The target is a DUF4397 domain-containing protein from Eubacteriales, possibly a single domain of it.

Target sequence: MDFCNKFQSSINLPNPITQVASMSYDLYQSIQGNFFLGSTDELIFGNGTRAWAGLFNPFNSNVNFFVYSWEVANTGDSPIRAQIWFNSYPTGQPMRVLTVAPGNTALCPLPKPKVKFLQATNVTSEPEDGVKAFVRRAQANTTVGDVEFGKFIFAPGGSFLIDLSNPEAPNEPAKAIVSYTWFEEKINC

Starting nanobody, numbered sequentially along the chain: QVQLQESGGGLVQPGGSLRLSCAASGDYSRILAVGWYRQAPGHQRELVAVKFYEVIIDYTESVKGRFTISRDNARKMVYLQMNSLKPEDTAVYYCNARKKKTTGGRLDLYDYWGQGTQVTVSS

Backbone model:
Amino acid sequence: MDFCNKFQSSINLPNPITQVASMSYDLYQSIQGNFFLGSTDELIFGNGTRAWAGLFNPFNSNVNFFVYSWEVANTGDSPIRAQIWFNSYPTGQPMRVLTVAPGNTALCPLPKPKVKFLQATNVTSEPEDGVKAFVRRAQANTTVGDVEFGKFIFAPGGSFLIDLSNPEAPNEPAKAIVSYTWFEEKINC
Amino acid sequence: QVQLQESGGGLVQPGGSLRLSCAASGDYSRILAVGWYRQAPGHQRELVAVKFYEVIIDYTESVKGRFTISRDNARKMVYLQMNSLKPEDTAVYYCNARKKKTTGGRLDLYDYWGQGTQVTVSS
């Protein structure tokens, strides 16, 4: 009687397994209370004026911020131009501080960002200084945007700004909404 | 280059008020922030108040509700209104301006300091 030669076993449990969990870095940052988002008012411009919306890192924040995504919703009837600027100095008054929401609303107290979200309308000139990084064209009644996954990084004093204009219809009114998501990370020296 | 000159310091009794002034001259363009710092004998210089981008104001906790920073860009003036003064507010007060320069995407921050004005609060 040869039970050993007829025994076929399947081991339902493999060799010892080290269990790991992976998560995206944006989810990790949100769990930690470091992910934030917001939208502008509907920005009115055109007819010789511009608008902008920007994220500004105070020089005393002790964080870097990482742009996760940006969107420009063209709510007007003509094409607009969205120029992305890195580390520029914006022009125009009044500048308005916008309300920002945390991504993680389960924390108590609710997380508060160090980065400030500002907008301006009735602007007559481009931002000063800084780098024109890239540009997008938004057709009437469309939304353009991108997920950057945190690749755009800004130290204390830095900024990420979208400057809105309508060069293809310069004598027309224009309007748009700008939305940002970002995360912040404490600087460790 | 920015040059800063403080004034308005002096001796005051506890509970009194002072208004510090800071006159700026030179190239006052692209000022990221203006602020007031103070240094008591035997202590490090500490932030008192700062104003960023015309609309964002921050104060050290010990002066909240008592001190007010303001800026008059037309006259190139920065002010610190100091109310309900306490002996612990005794220090040399310095005006600061922080200027931003960006070259090829690299951000550089430059500090400009005044000479300081003495504030003494004594009973």

All structures and binding changes here are computed predictions, not experimental observations.

Round 1 makes F52Y in the binder's CDR2, with R98N and L109N in CDR3. Phe52 rests on the target's Pro58 and Phe59, Arg98 also meets Phe59, and Leu109 only grazes it. The set is predicted to impair binding, so the starting design remains the reference, the best so far. Tyr52 adds a hydrogen bond to target Asn60, but the binder's Ile31 and Tyr53 lose their hold on target Tyr89, which may outweigh that gain.

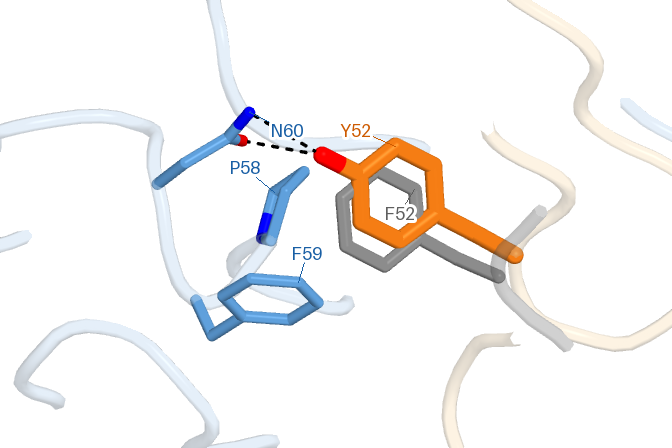
F52Y beside target Pro58, Phe59 and Asn60, with the old side chain gray, the new one orange and the target's residues blue. In every panel, a dashed line is a polar contact in that particular model; only those that persist from model to model count as bonds in the text.

Round 2 combines V55W, I56V and R98Y. In CDR2, Val55 lies against the target's Met95 and Val97, and Ile56 against its Lys116 and Leu118; Arg98 meets its Phe59. Predicted binding is much weaker. Trp55 shifts to target Pro94 and the shorter Val56 lets go of Leu118, so a poorer hydrophobic fit is plausible, though Tyr98, still on Phe59, may contribute.

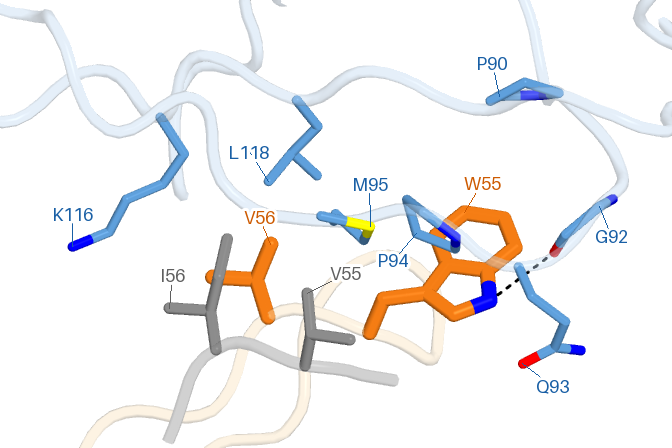
V55W and I56V near target Pro94, Met95, Lys116 and Leu118.

Round 3 pairs F52L, at the contact with target Pro58 and Phe59, with G104D, at a CDR3 glycine that skims target Val131. Predicted binding is essentially unchanged, and the reference stays. Leu52 keeps both partners and Asp104 remains peripheral, suggesting that position 52 can do without an aromatic ring.

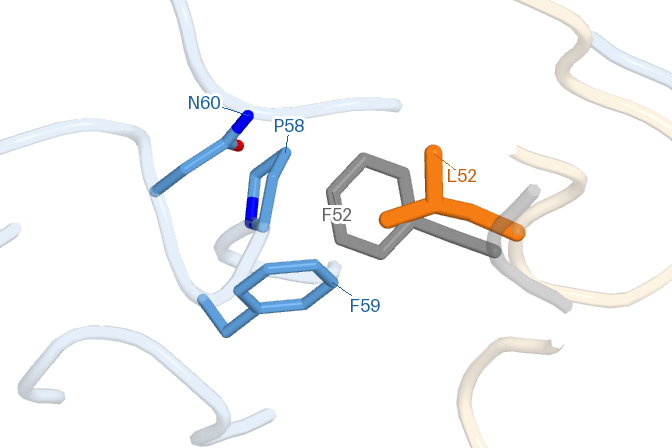
F52L with target Pro58, Phe59 and Asn60.

Round 4 tests D58W alone. This CDR2 aspartate has only marginal contact with the target's Asn60. The replacement is predicted to improve binding, and the design becomes the reference. Trp58 hardly engages Asn60 either, but the binder's framework Leu47 now reaches that residue and its Val55 reaches target Leu118. The large ring may help indirectly by settling its neighbors.

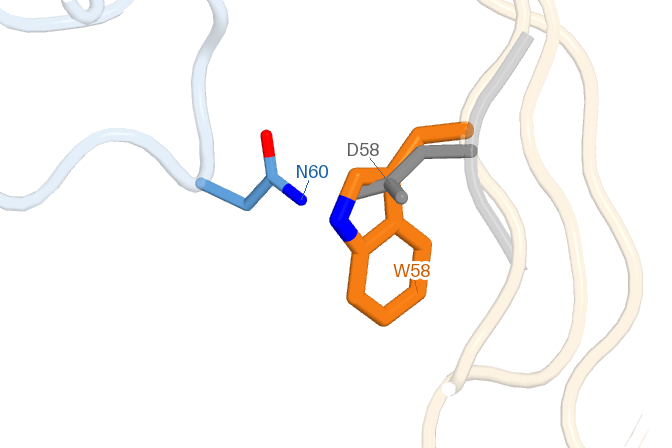
D58W next to target Asn60.

Round 5 makes only F52V, again where the binder's phenylalanine covers target Pro58 and Phe59. It comes out far behind in the prediction. Val52 loses Pro58 and scarcely reaches Phe59. Since leucine maintained both contacts, valine is probably too short to fill the space.

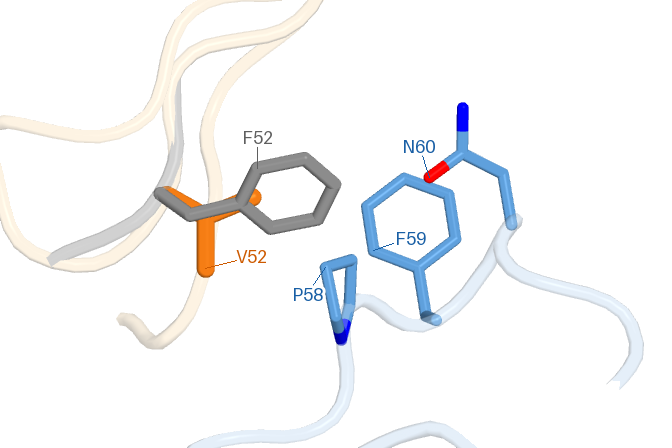
F52V facing target Pro58, Phe59 and Asn60.

Round 6 brings W58N, T102R and L107H. Trp58 brushes target Asn60. In CDR3, Thr102 fits against the target's Asn87 and Gly130 and hydrogen-bonds to the Asn87 backbone, while Leu107 sits on its Gly157. Predicted binding is far weaker. Asn58 gains a hydrogen bond to Asn60, but Arg102 and His107 give up their predecessors' contacts. A loosened CDR3 could explain the result, as could the missing tryptophan.

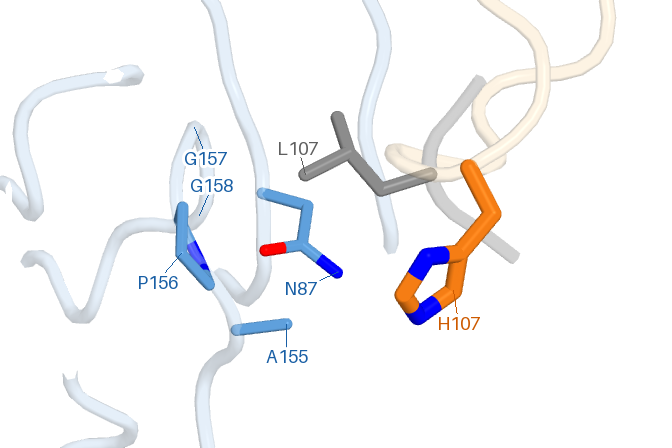
L107H near target Asn87, Ala155 and Gly157.

Round 7 tries E54G, W58D and D108N. The binder's Glu54, in CDR2, grazes target Gln93, Trp58 grazes target Asn60, and Asp108, in CDR3, has no lasting partner on the target. This design falls behind in the prediction. Gly54 and Asn108 make no stable contact, and Asp58 stays at the fringe. The contacts explain little, but undoing the helpful replacement of round 4 is the likeliest cause.

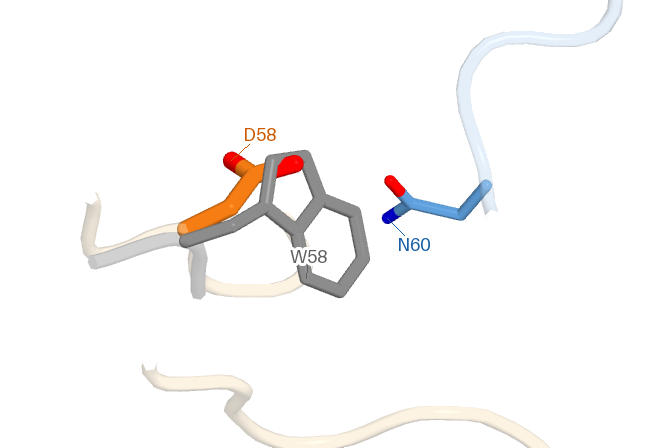
W58D beside target Asn60.

Round 8 joins L32T in CDR1 with F52W and V55L. Leu32 lightly touches the target's Tyr89 and Gly157, Phe52 covers its Pro58 and Phe59, and Val55 meets its Met95, Val97 and Leu118. Together they are predicted to impair binding severely. Thr32 settles on Tyr89 and Trp52 keeps its partners, but Leu55 trades Leu118 for Arg96, and the binder's Ile31 loses its backbone hydrogen bond to Tyr89. The bulkier CDR2 residues may displace the loops.

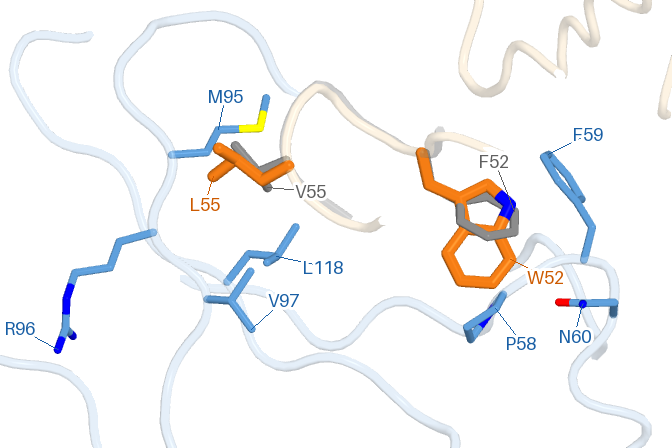
F52W and V55L with target Pro58, Phe59, Met95, Val97 and Leu118.

Round 9 makes R98K and L107V in CDR3, where Arg98 leans on target Phe59 and Leu107 on target Gly157. The pair comes out ahead in the prediction and is carried into the new reference. Lys98 retains Phe59, while Val107 moves to target Asn87, which the binder's Lys100 stops pressing against. Smaller side chains may seat the loop better, although neither replacement can be credited separately.

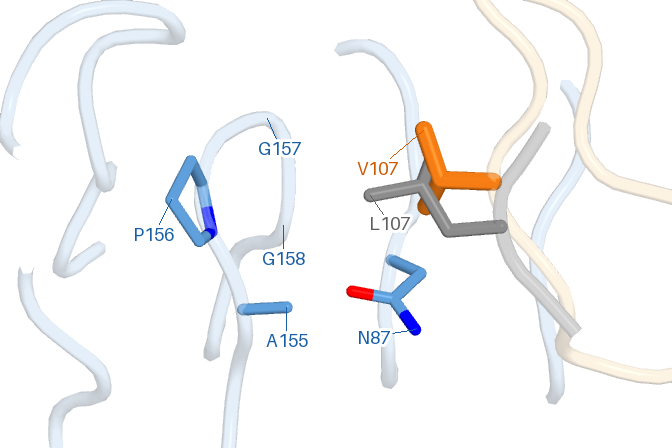
L107V among target Asn87, Ala155 and Gly157.

Round 10 introduces I31W in CDR1 and G105Y in CDR3. Both original residues hydrogen-bond through their backbones, Ile31 to target Tyr89 and Gly105 to target Asn87. Predicted binding is weaker. Both bonds survive, and Tyr105 even adds contact with the target's Phe86 and Val131. The contacts do not account for the loss; perhaps the loop needs glycine's flexibility.

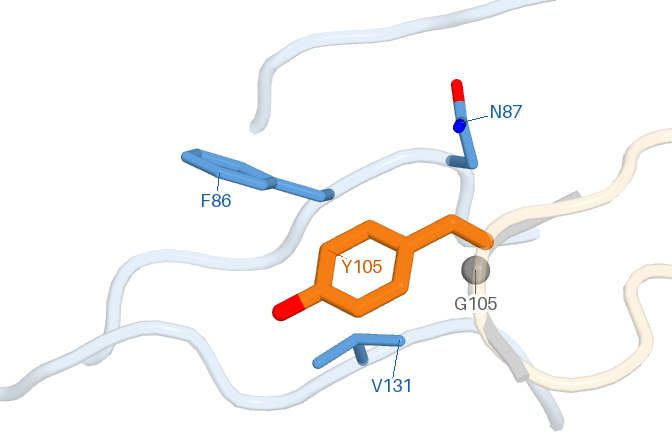
G105Y with target Phe86, Asn87 and Val131.

Round 11 tests K101H, at a CDR3 lysine that just reaches target Asp129. The prediction shows no real change, and the reference is kept. His101 is equally peripheral, so the lysine's charge seems to contribute little.

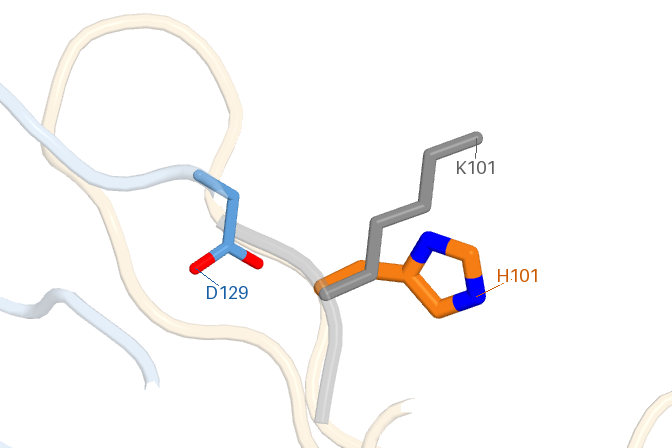
K101H near target Asp129.

Round 12 makes K100Y next door, where Lys100 hydrogen-bonds to the backbone of target Asn87. On its own, this is predicted to impair binding. Tyr100 bonds to the target's Asn87 and Ser88 backbones and lies along both residues and Tyr89. However, the binder's Thr102 swaps its bond to Asn87 for one to Gly130, and its Ala33 leaves target Phe59. The ring apparently gains contacts at the expense of the surrounding fit.

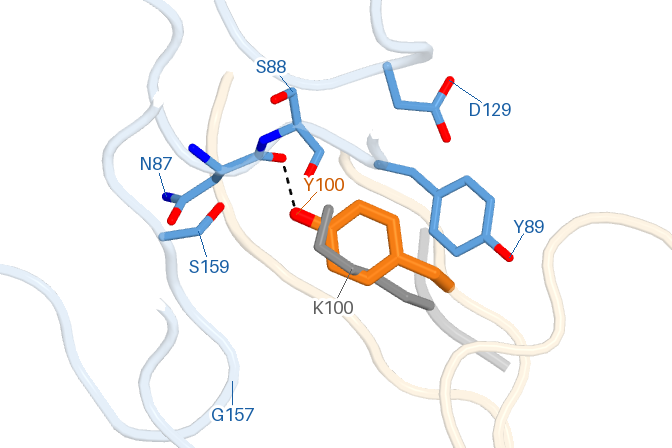
K100Y with target Asn87, Ser88 and Tyr89.

Round 13 combines I56F, W58F and K101L. The binder's Ile56 rests on target Lys116 and Leu118, while Trp58 and Lys101 skim target Asn60 and Asp129, respectively. The design comes out behind in the prediction. The binder's new Phe56 extends to target Val97, and Phe58 and Leu101 remain marginal, but its Leu47 slips off target Phe59. Losing the tryptophan's indirect support is one possible reason.

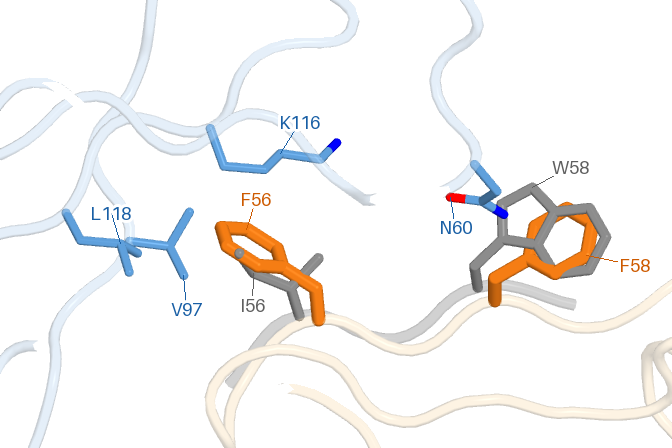
I56F and W58F near target Asn60, Val97, Lys116 and Leu118.

Round 14 tries I31F, F52L and G105R. Ile31 and Gly105 form backbone bonds to target Tyr89 and Asn87, and Phe52 covers target Pro58 and Phe59. Predicted binding is much weaker. Those contacts persist and Arg105 reaches target Val131, but the binder's Thr102 loses its bond to Asn87 and its contact with Gly130. Leu52 was tolerated in round 3, so suspicion falls on added bulk at 31 or 105, as in round 10.

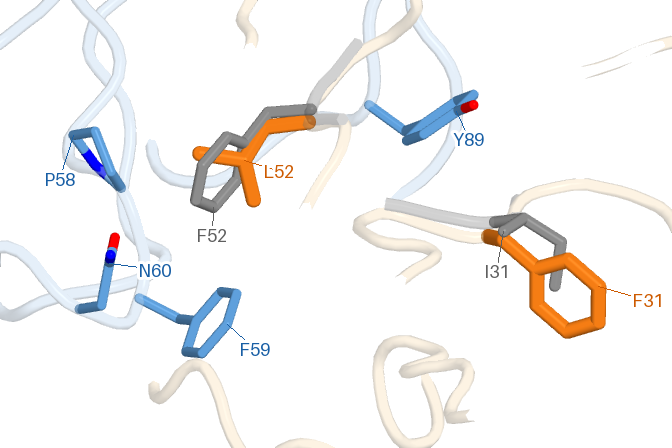
F52L and I31F with target Pro58, Phe59 and Tyr89.

Round 15 makes F52Y, K101R and T103R. Phe52 sits on target Pro58 and Phe59, Lys101 brushes target Asp129, and Thr103 in CDR3 has no consistent partner. The design comes out level in the prediction and is not adopted. Tyr52 again bonds to target Asn60, and neither arginine engages the target firmly. Tyrosine thus looks tolerable, hinting that round 1 suffered from its other replacements.

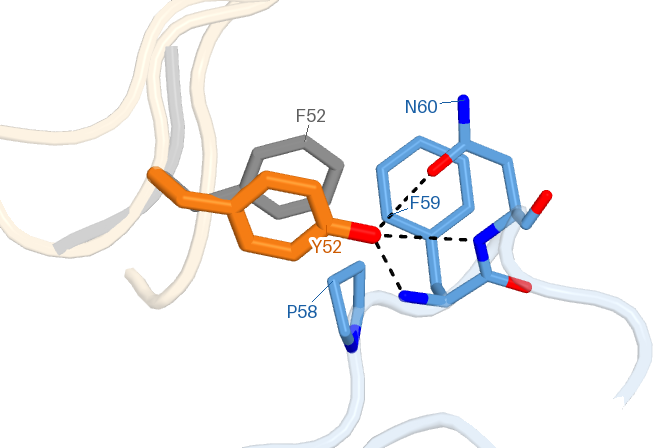
F52Y against target Pro58, Phe59 and Asn60.

Round 16 pairs R30L and I31L in CDR1. Arg30 lies against the target's Tyr89 and Glu128 and forms a salt bridge with its Asp129; Ile31 bonds to Tyr89 through the backbone. Predicted binding holds about steady, leaving the reference in place. The leucines preserve everything except the salt bridge, and the binder's Lys100 now pairs with Asp129, which may compensate.

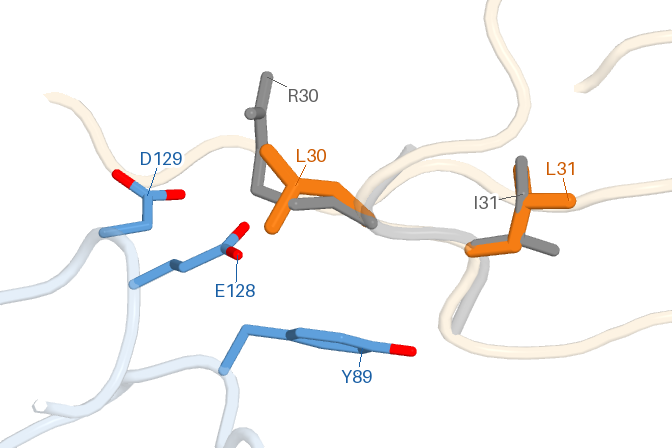
R30L and I31L beside target Tyr89, Glu128 and Asp129.

Round 17 brings F52I, E54G and D108N. Phe52 covers target Pro58 and Phe59, Glu54 grazes target Gln93, and Asp108 has no regular contact. Predicted binding is stronger, and this becomes the reference. Ile52 keeps both partners, while Gly54 and Asn108 stay clear of the target. The binder's Val55 and Ile56 actually lose target Val97 and Leu118, respectively, so the contacts do not explain the gain. Isoleucine may fit more snugly, or removing acidic groups may help, but the effects cannot be separated.

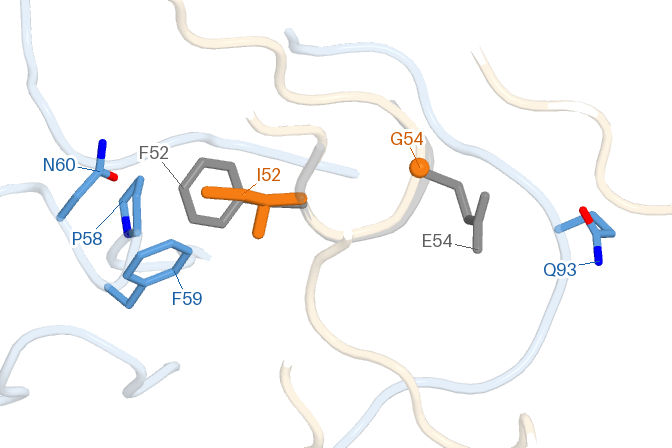
F52I and E54G near target Pro58, Phe59, Asn60 and Gln93.

The best design overall is that of round 17, carrying F52I, E54G, D58W, R98K, L107V and D108N. Its interface is modelled with confidence, and its predicted binding is far stronger than the start's.

Final sequence: QVQLQESGGGLVQPGGSLRLSCAASGDYSRILAVGWYRQAPGHQRELVAVKIYGVIIWYTESVKGRFTISRDNARKMVYLQMNSLKPEDTAVYYCNAKKKKTTGGRVNLYDYWGQGTQVTVSS

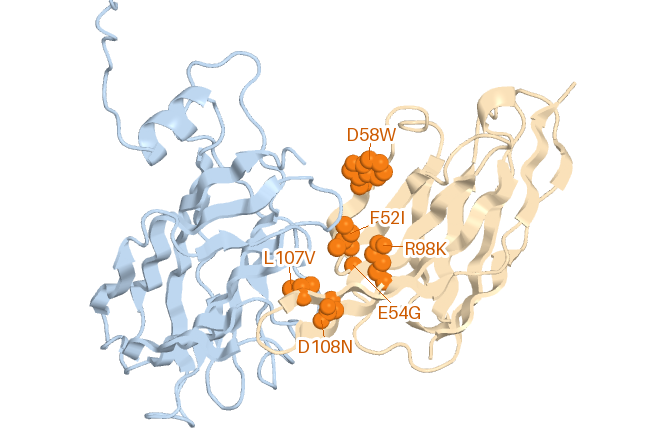
The final complex, with the target pale blue, the binder pale orange and side chains that differ from the start as orange spheres.

The predictions favor a binder that surrounds the target's Phe59 with nonpolar surface, supplied by Leu47, Val50, Ile52, Leu109 and Lys98. Position 52 needs enough length to cover target Pro58 as well: isoleucine, leucine, phenylalanine and tyrosine all reach, whereas valine falls short. Tryptophan is favored at 58 despite little direct contact. The binder's Tyr53, never varied, lies against target Phe56, Tyr89 and Pro90, while its Val55 and Ile56 offer moderately sized hydrophobic groups to target Leu118 and Lys116.

Around the target's Asn87 and Ser88, the predictions favor hydrogen bonds and a compact CDR3, with Lys100, Thr102, Gly105 and Val107. In CDR1, Ile31 bonds through its backbone to target Tyr89, and Arg30 pairs with target Glu128 and Asp129, although that charge appears replaceable. Extra positive charge at 103 shows no predicted benefit, and position 101 seems permissive.

The clearest things to avoid are valine at 52 and tyrosine at 100, each unfavorable alone in the predictions. Aromatic residues at 31, larger side chains at 55, 102 or 105, and loss of Trp58 also warrant caution, though that evidence comes from combined replacements. Added contacts are a poor guide on this target, since they often come at the cost of existing ones.